The target, a bacterial ArsR family transcriptional regulator: MKSISEFLEELAQSNDEMEIVVFFHNNQFAMDTALNIARWLKKDYSQIEDQLTHLFSLGVLEKMGEGSSAIYSYTQDIEKIKVLDRFIKLIRERLKK

The starting design, a 90-residue minibinder: SEEALRRAVVEMLLMIIKAFMNFVRLEERPEADLEQIKGNIRKFRRIYREEGAAERLLRFFDQLLEVADDPDAEEQMRRLEEIKRAVRRE

Computed backbone of the complex, before any changes:
Amino acid sequence: MKSISEFLEELAQSNDEMEIVVFFHNNQFAMDTALNIARWLKKDYSQIEDQLTHLFSLGVLEKMGEGSSAIYSYTQDIEKIKVLDRFIKLIRERLKK
Amino acid sequence: SEEALRRAVVEMLLMIIKAFMNFVRLEERPEADLEQIKGNIRKFRRIYREEGAAERLLRFFDQLLEVADDPDAEEQMRRLEEIKRAVRRE
């Protein structure tokens, strides 16, 4: 499995996936379908679903169920949350430009 | 199917409980985060009730809301562990 640092480098190159991670980091108890997450982020459902699946495969998100009714939530692994918090602070500095 | 619905409800309950336990462990337990957890409990109780989930499964969501209103974090954790065990037996 990819290391967290390798994942973070790839994530820094994708604005859409980073927006999803920031959303969940700021709403750590959010649980919802891809459609509703797309509505919150004002993004296309099909793009969001692929990105949520990718974040699930990396362990950033947890997933329950399959298909269009699958529910995504943020990781509850405290060590992952700490690493993501540090990284998101760096991304927020970039986004302020 | 009724079995698929039961499994979905059990899986959702366990996901909510895991998040709730982590919230209780936080040194600062922000009220906004607690309200989000309670909102999820209410939302999924409503969804699964409308899908026809058994009343005993829906009662687990009610038990979780009662835990959310308990001011004692140590008691919250004990009750969450008890509910988790009961849900796993389903």

The target site combines a largely hydrophobic loop (Phe29, Ala30, Met31), strand residues including Glu62, Met64 and Ile71, and the polar loop residue Gln76. The binder meets it with helices 1 and 2. All structures are computed, and changes in binding are judged by calculation rather than experiment. Each candidate is compared with its parent, the best design so far.

## Candidate 1

What does Met12→Leu do in binder helix 1?

Prediction: The calculation is indifferent. Methionine touches target Met64 and Ile71, while the shorter leucine reaches only Met64, so the second contact appears dispensable. The parent stays.

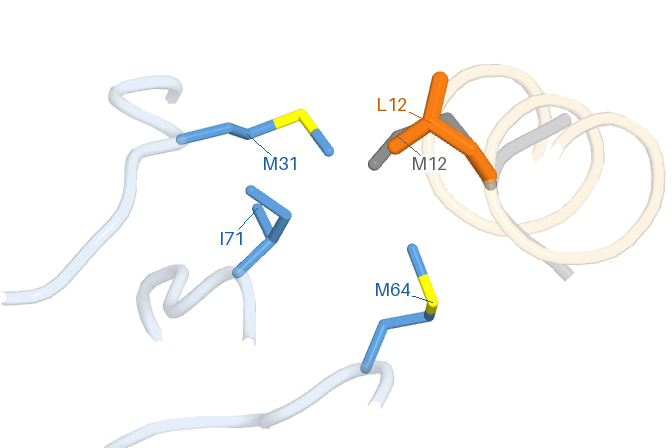
Met12→Leu near target Met31, Met64 and Ile71, with the old side chain gray, the new orange and target residues blue. Dashes in these pictures mark polar contacts in a single prediction; the description keeps to bonds found in a majority of the models.

## Candidate 2

Does Phe44→Tyr in helix 2 matter?

Prediction: Neither ring is preferred, and the parent stays. Both rest against target Ile71, and tyrosine's added hydrogen bond to the target Met31 backbone brings no evident gain.

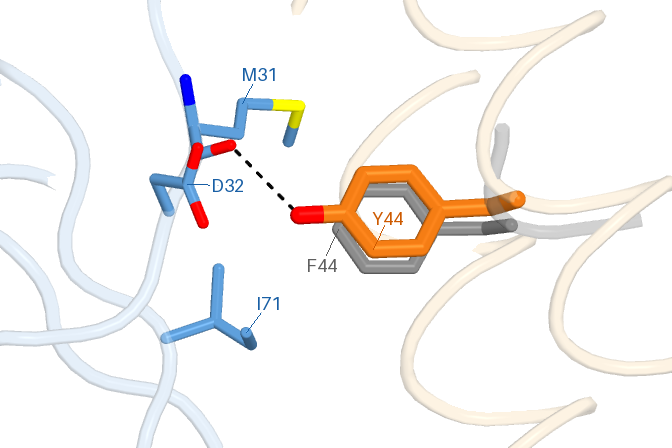
Phe44→Tyr near target Met31 and Ile71.

## Candidate 3

How does Asn40→Met in helix 2 fare?

Prediction: It is disfavored and dropped. Asparagine touches target Met31 and hydrogen-bonds to the target Phe29 backbone. Methionine offers only nonpolar contact with target Ala30 and Met31, apparently a poor exchange for that bond.

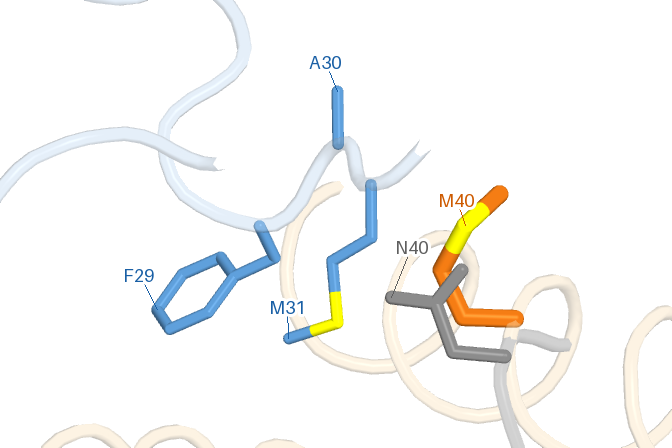
Asn40→Met near target Phe29, Ala30 and Met31.

## Candidate 4

What follows from Ala32→Lys in helix 2?

Prediction: The calculation favors it, making this the parent. Alanine has no lasting contact, whereas the long lysine hydrogen-bonds to the target Asn26 backbone. That plausibly explains the gain, although binder Asn22 loses its bond to the target Gln76 backbone.

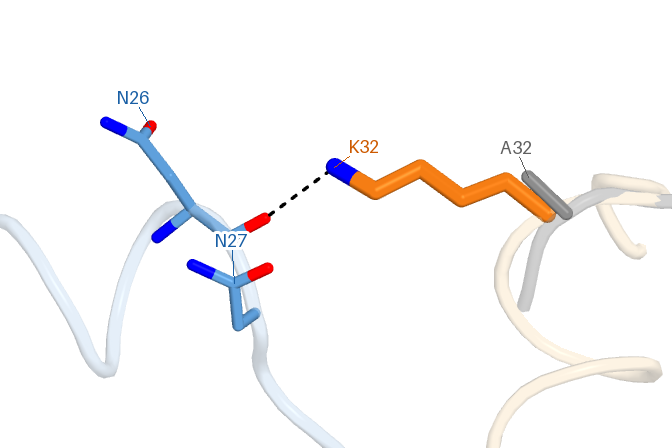
Ala32→Lys near target Asn26 and Asn27.

## Candidate 5

How does Asn40→Gln compare?

Prediction: Glutamine is disfavored, so asparagine stays. Contact with target Met31 survives, but the bond to the target Phe29 backbone goes, and binder Gln36 loses its hold on target Ala30. One extra methylene probably misplaces the amide.

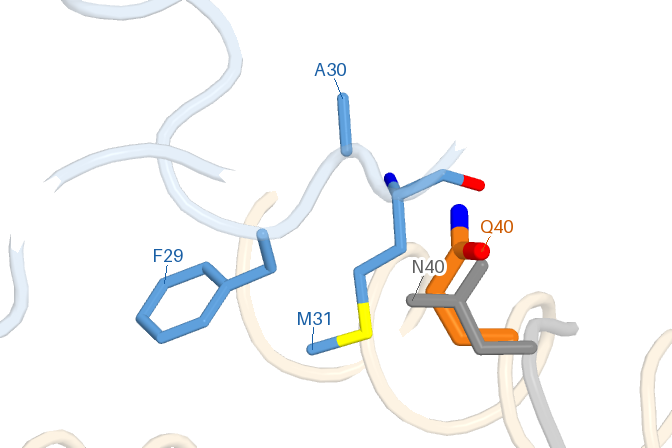
Asn40→Gln near target Phe29, Ala30 and Met31.

## Candidate 6

What does Met12→Leu do with binder Lys32 present?

Prediction: It is again neutral and not adopted. As before, leucine keeps target Met64 and gives up target Ile71.

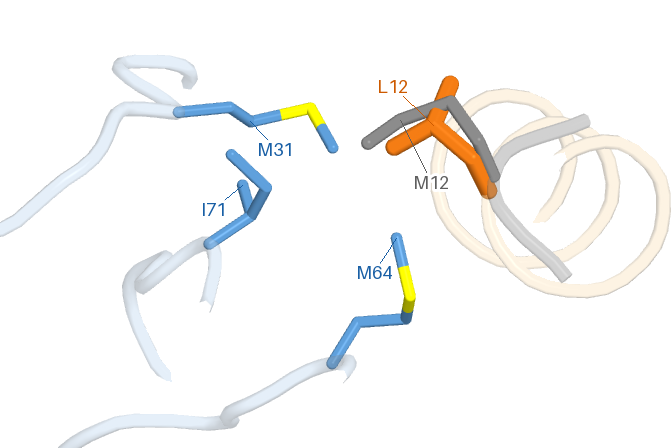
Met12→Leu near target Met64 and Ile71.

## Candidate 7

What happens when Met12→Leu and Asn22→Arg in helix 1 accompany Phe44→Tyr?

Prediction: The trio is strongly favored and becomes the parent. Where asparagine bonds only to target Gln76, arginine hydrogen-bonds to target Gln28 and Gln76 and lies against target Phe29, Gln76, Ile78 and Ile81. Its polar tip and long aliphatic stem suit this mixed surface.

Binder Leu12 and Tyr44 behave as before, while binder Met15 gains contact with target Glu62 and Lys63, and binder Lys18 with target Gln76. Arginine is the likeliest contributor, since its companions are neutral singly, but it is not tested alone.

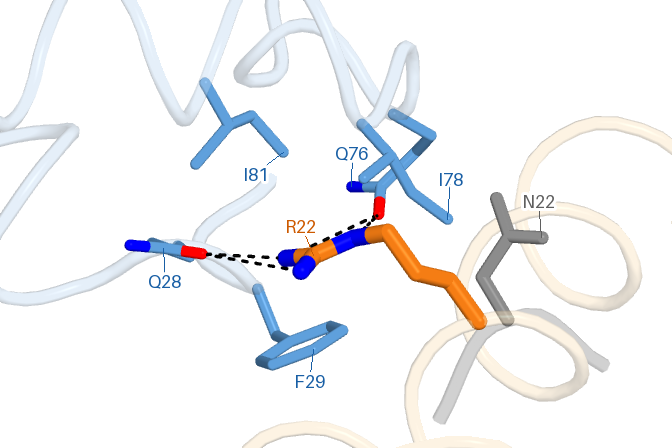
Asn22→Arg near target Gln28, Phe29, Gln76, Ile78 and Ile81.

## Candidate 8

What is the effect of Tyr44→Val?

Prediction: The result is about level, and tyrosine stays. Valine still touches target Ile71 but cannot bond to the target Met31 backbone. Other shifts may cancel: binder Tyr48 gains a bond to the target Ser69 backbone, while binder Lys18 loses its salt bridge to target Glu62.

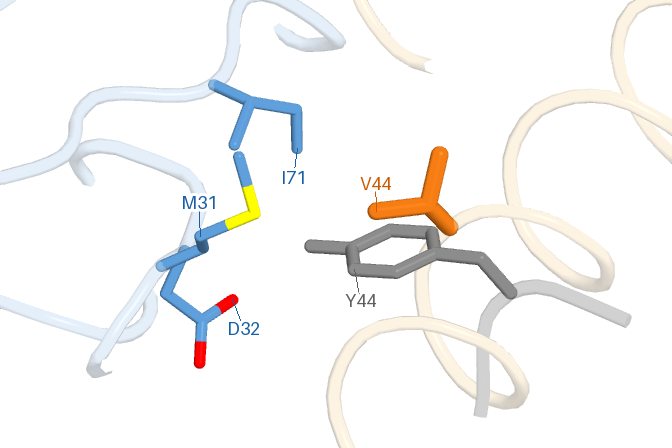
Tyr44→Val near target Met31 and Ile71.

## Candidate 9

How do Tyr44→Phe and Tyr48→Phe in helix 2 fare with Glu82→Lys in helix 4?

Prediction: The calculation sees little difference, and the parent stands. Binder Phe44 keeps target Ile71 without the backbone bond, again suggesting the hydroxyl is optional. Position 48 loses only a faint touch on target Met64, and position 82 has no stable contact either way.

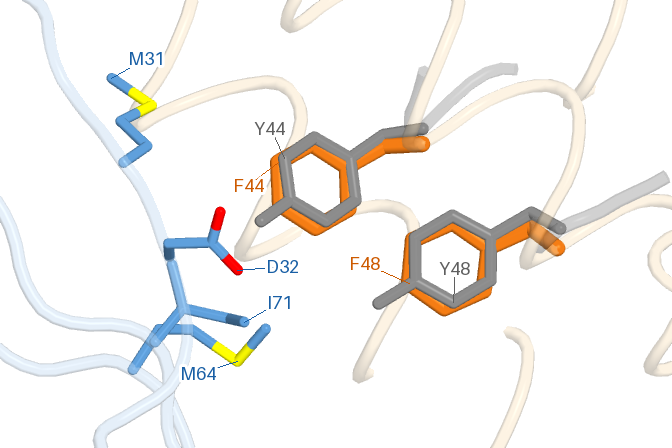
Tyr44→Phe and Tyr48→Phe near target Met31, Met64 and Ile71.

## Candidate 10

What comes of Asp33→Ile in helix 2?

Prediction: It is strongly disfavored and discarded. Both side chains touch target Phe29, but binder Lys32 loses its bond to target Asn26, and binder Gln36 leaves target Ala30. The branched isoleucine may shift this end of the helix, though the contacts hardly explain so large a penalty.

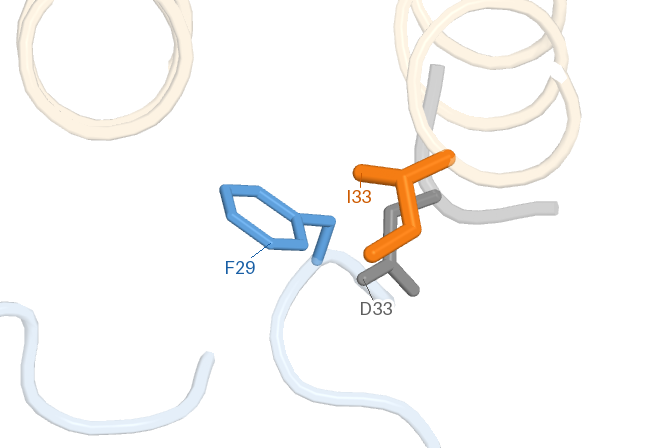
Asp33→Ile near target Phe29.

## Candidate 11

What does the reversal Lys32→Ala do?

Prediction: It is neither favored nor disfavored, so lysine remains. The bond to the target Asn26 backbone disappears at no clear cost. A once helpful substitution may matter less now that binder Arg22 supports the interface.

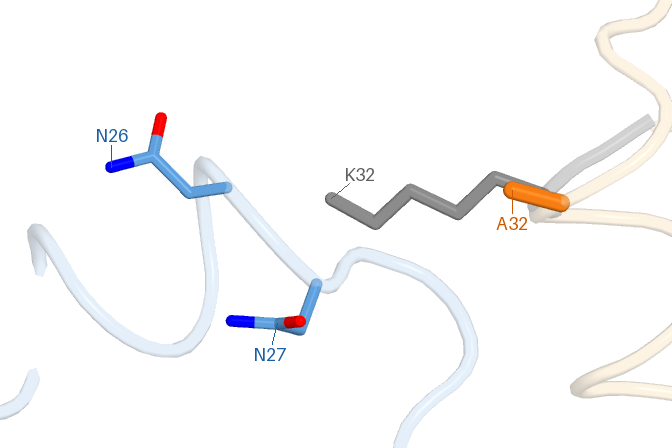
Lys32→Ala near target Asn26 and Asn27.

## Candidate 12

What results from Arg22→Phe, the loop substitution Leu26→Trp, and Asp33→Leu?

Prediction: The calculation strongly disfavors the set, and the parent stays. Phenylalanine keeps arginine's packing partners but cannot hydrogen-bond to target Gln28 or Gln76. Tryptophan extends a glancing contact with target Phe29 into packing against it and target Gln28, while binder Leu33 still meets target Phe29. Losing arginine's bonds or the aspartate could each be responsible.

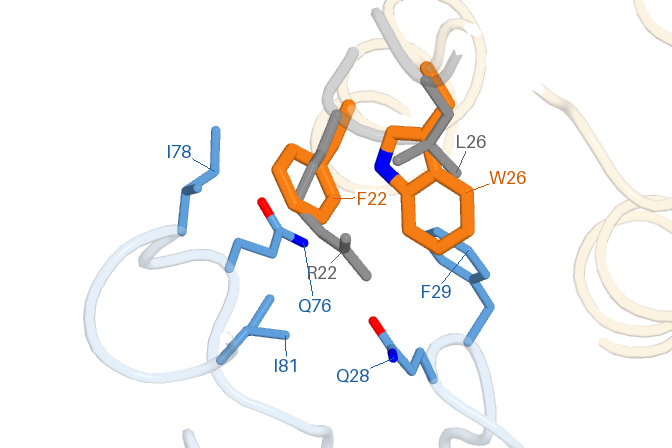
Arg22→Phe and Leu26→Trp near target Gln28, Phe29 and Gln76.

## Candidate 13

How does Leu26→Met fare with Gln36→Met and Tyr48→Ile in helix 2?

Prediction: They roughly tie with the parent and are not kept. Binder Met26 meets target Phe29 more fully, binder Met36 preserves glutamine's contacts with target Phe29 and Ala30, and position 48 stops grazing target Met64. These modest changes fit the tie.

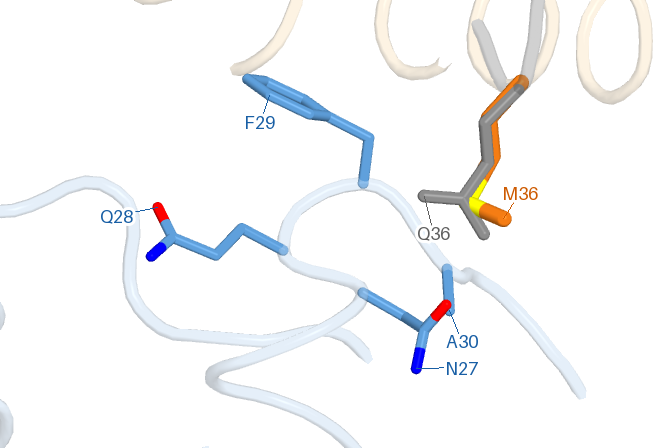
Gln36→Met near target Phe29 and Ala30.

## Candidate 14

What does Leu12→Pro do in helix 1?

Prediction: Proline is disfavored, and leucine stays. Contact moves from target Met64 to Ile71, and binder Tyr44 loses its backbone bond. That bond seems optional, so a likelier cause is helix distortion by proline, which lacks a backbone NH.

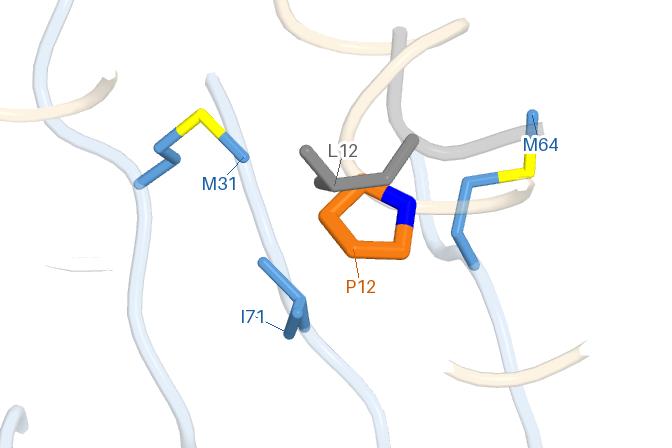
Leu12→Pro near target Met64 and Ile71.

## Candidate 15

What happens with Ala8→Val and Met15→Tyr in helix 1, plus Gln36→Asp?

Prediction: The combination is heavily disfavored and set aside. Position 8 remains marginal. Tyrosine keeps most of methionine's contacts and adds hydrogen bonds to target Ser73 and the target Tyr74 backbone. However, binder Lys18 loses its salt bridge, binder Arg22 loses its bond to target Gln76, and the short Asp36 leaves target Ala30 and only brushes target Phe29. These losses may outweigh the new bonds, but no single substitution can be blamed.

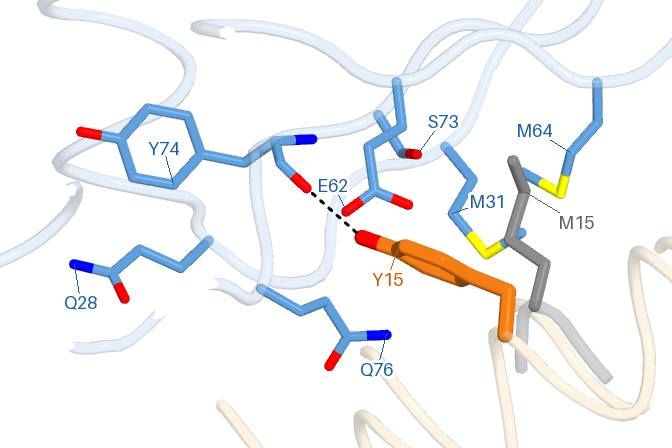
Met15→Tyr near target Glu62, Ser73, Tyr74 and Gln76.

## Candidate 16

How do Ala8→Gly and Ile16→Asp in helix 1 fare with Lys32→Phe?

Prediction: They are strongly disfavored, and the parent stands. The binder cannot be placed reliably, so its new contacts are unknown. Aspartate puts a charge where isoleucine covers target Met31, glycine can loosen a helix, and phenylalanine cannot make lysine's hydrogen bond. Any of these could contribute.

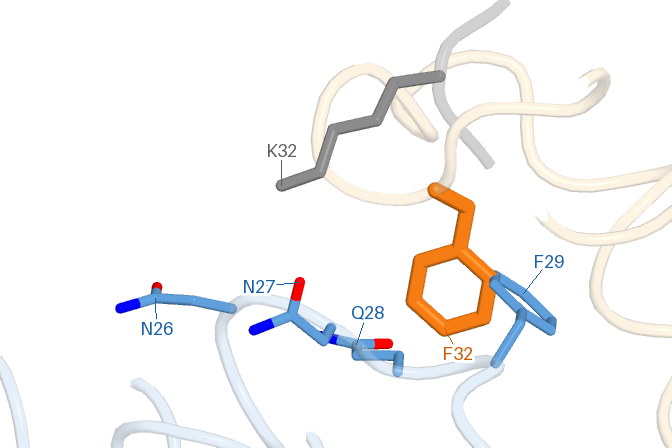
Lys32→Phe laid onto the parent's pose, near target Asn26, Asn27, Gln28 and Phe29.

## What the target wants

The best design is candidate 7: SEEALRRAVVELLLMIIKAFMRFVRLEERPEKDLEQIKGNIRKYRRIYREEGAAERLLRFFDQLLEVADDPDAEEQMRRLEEIKRAVRRE

It carries Met12→Leu, Asn22→Arg, Ala32→Lys and Phe44→Tyr, is strongly favored over the start, and has a confidently predicted interface.

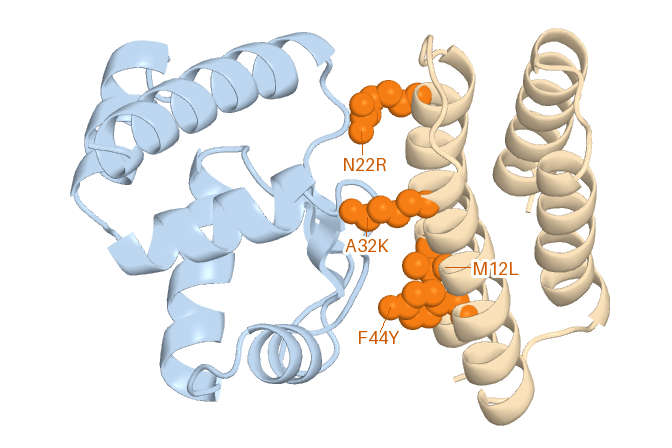
The final complex, target pale blue and binder pale orange, with side chains that differ from the start as orange spheres.

The predictions favor designs with arginine at binder position 22, bonding to target Gln28 and Gln76 while covering nearby hydrophobic residues. They prefer asparagine at 40, sized to bond with the target Phe29 backbone, and aspartate at 33.

The best design also covers target Met31 with binder Met15 and Ile16, and target Phe29 with binder Ala19, Phe23 and Ile37. Binder Lys18 and Lys43 pair with target Glu62 and Asp32, respectively. None of these positions is tested alone.

There is latitude at binder positions 12 (Met or Leu), 44 (Phe, Tyr or Val) and apparently 36 (Gln or Met), while the benefit of Lys32 depends on context. The predictions argue against proline at 12, longer side chains at 40 and isoleucine at 33. They also disfavor combinations containing Phe22 with Leu33, Tyr15 with Asp36, or Asp16, although individual blame there is unresolved.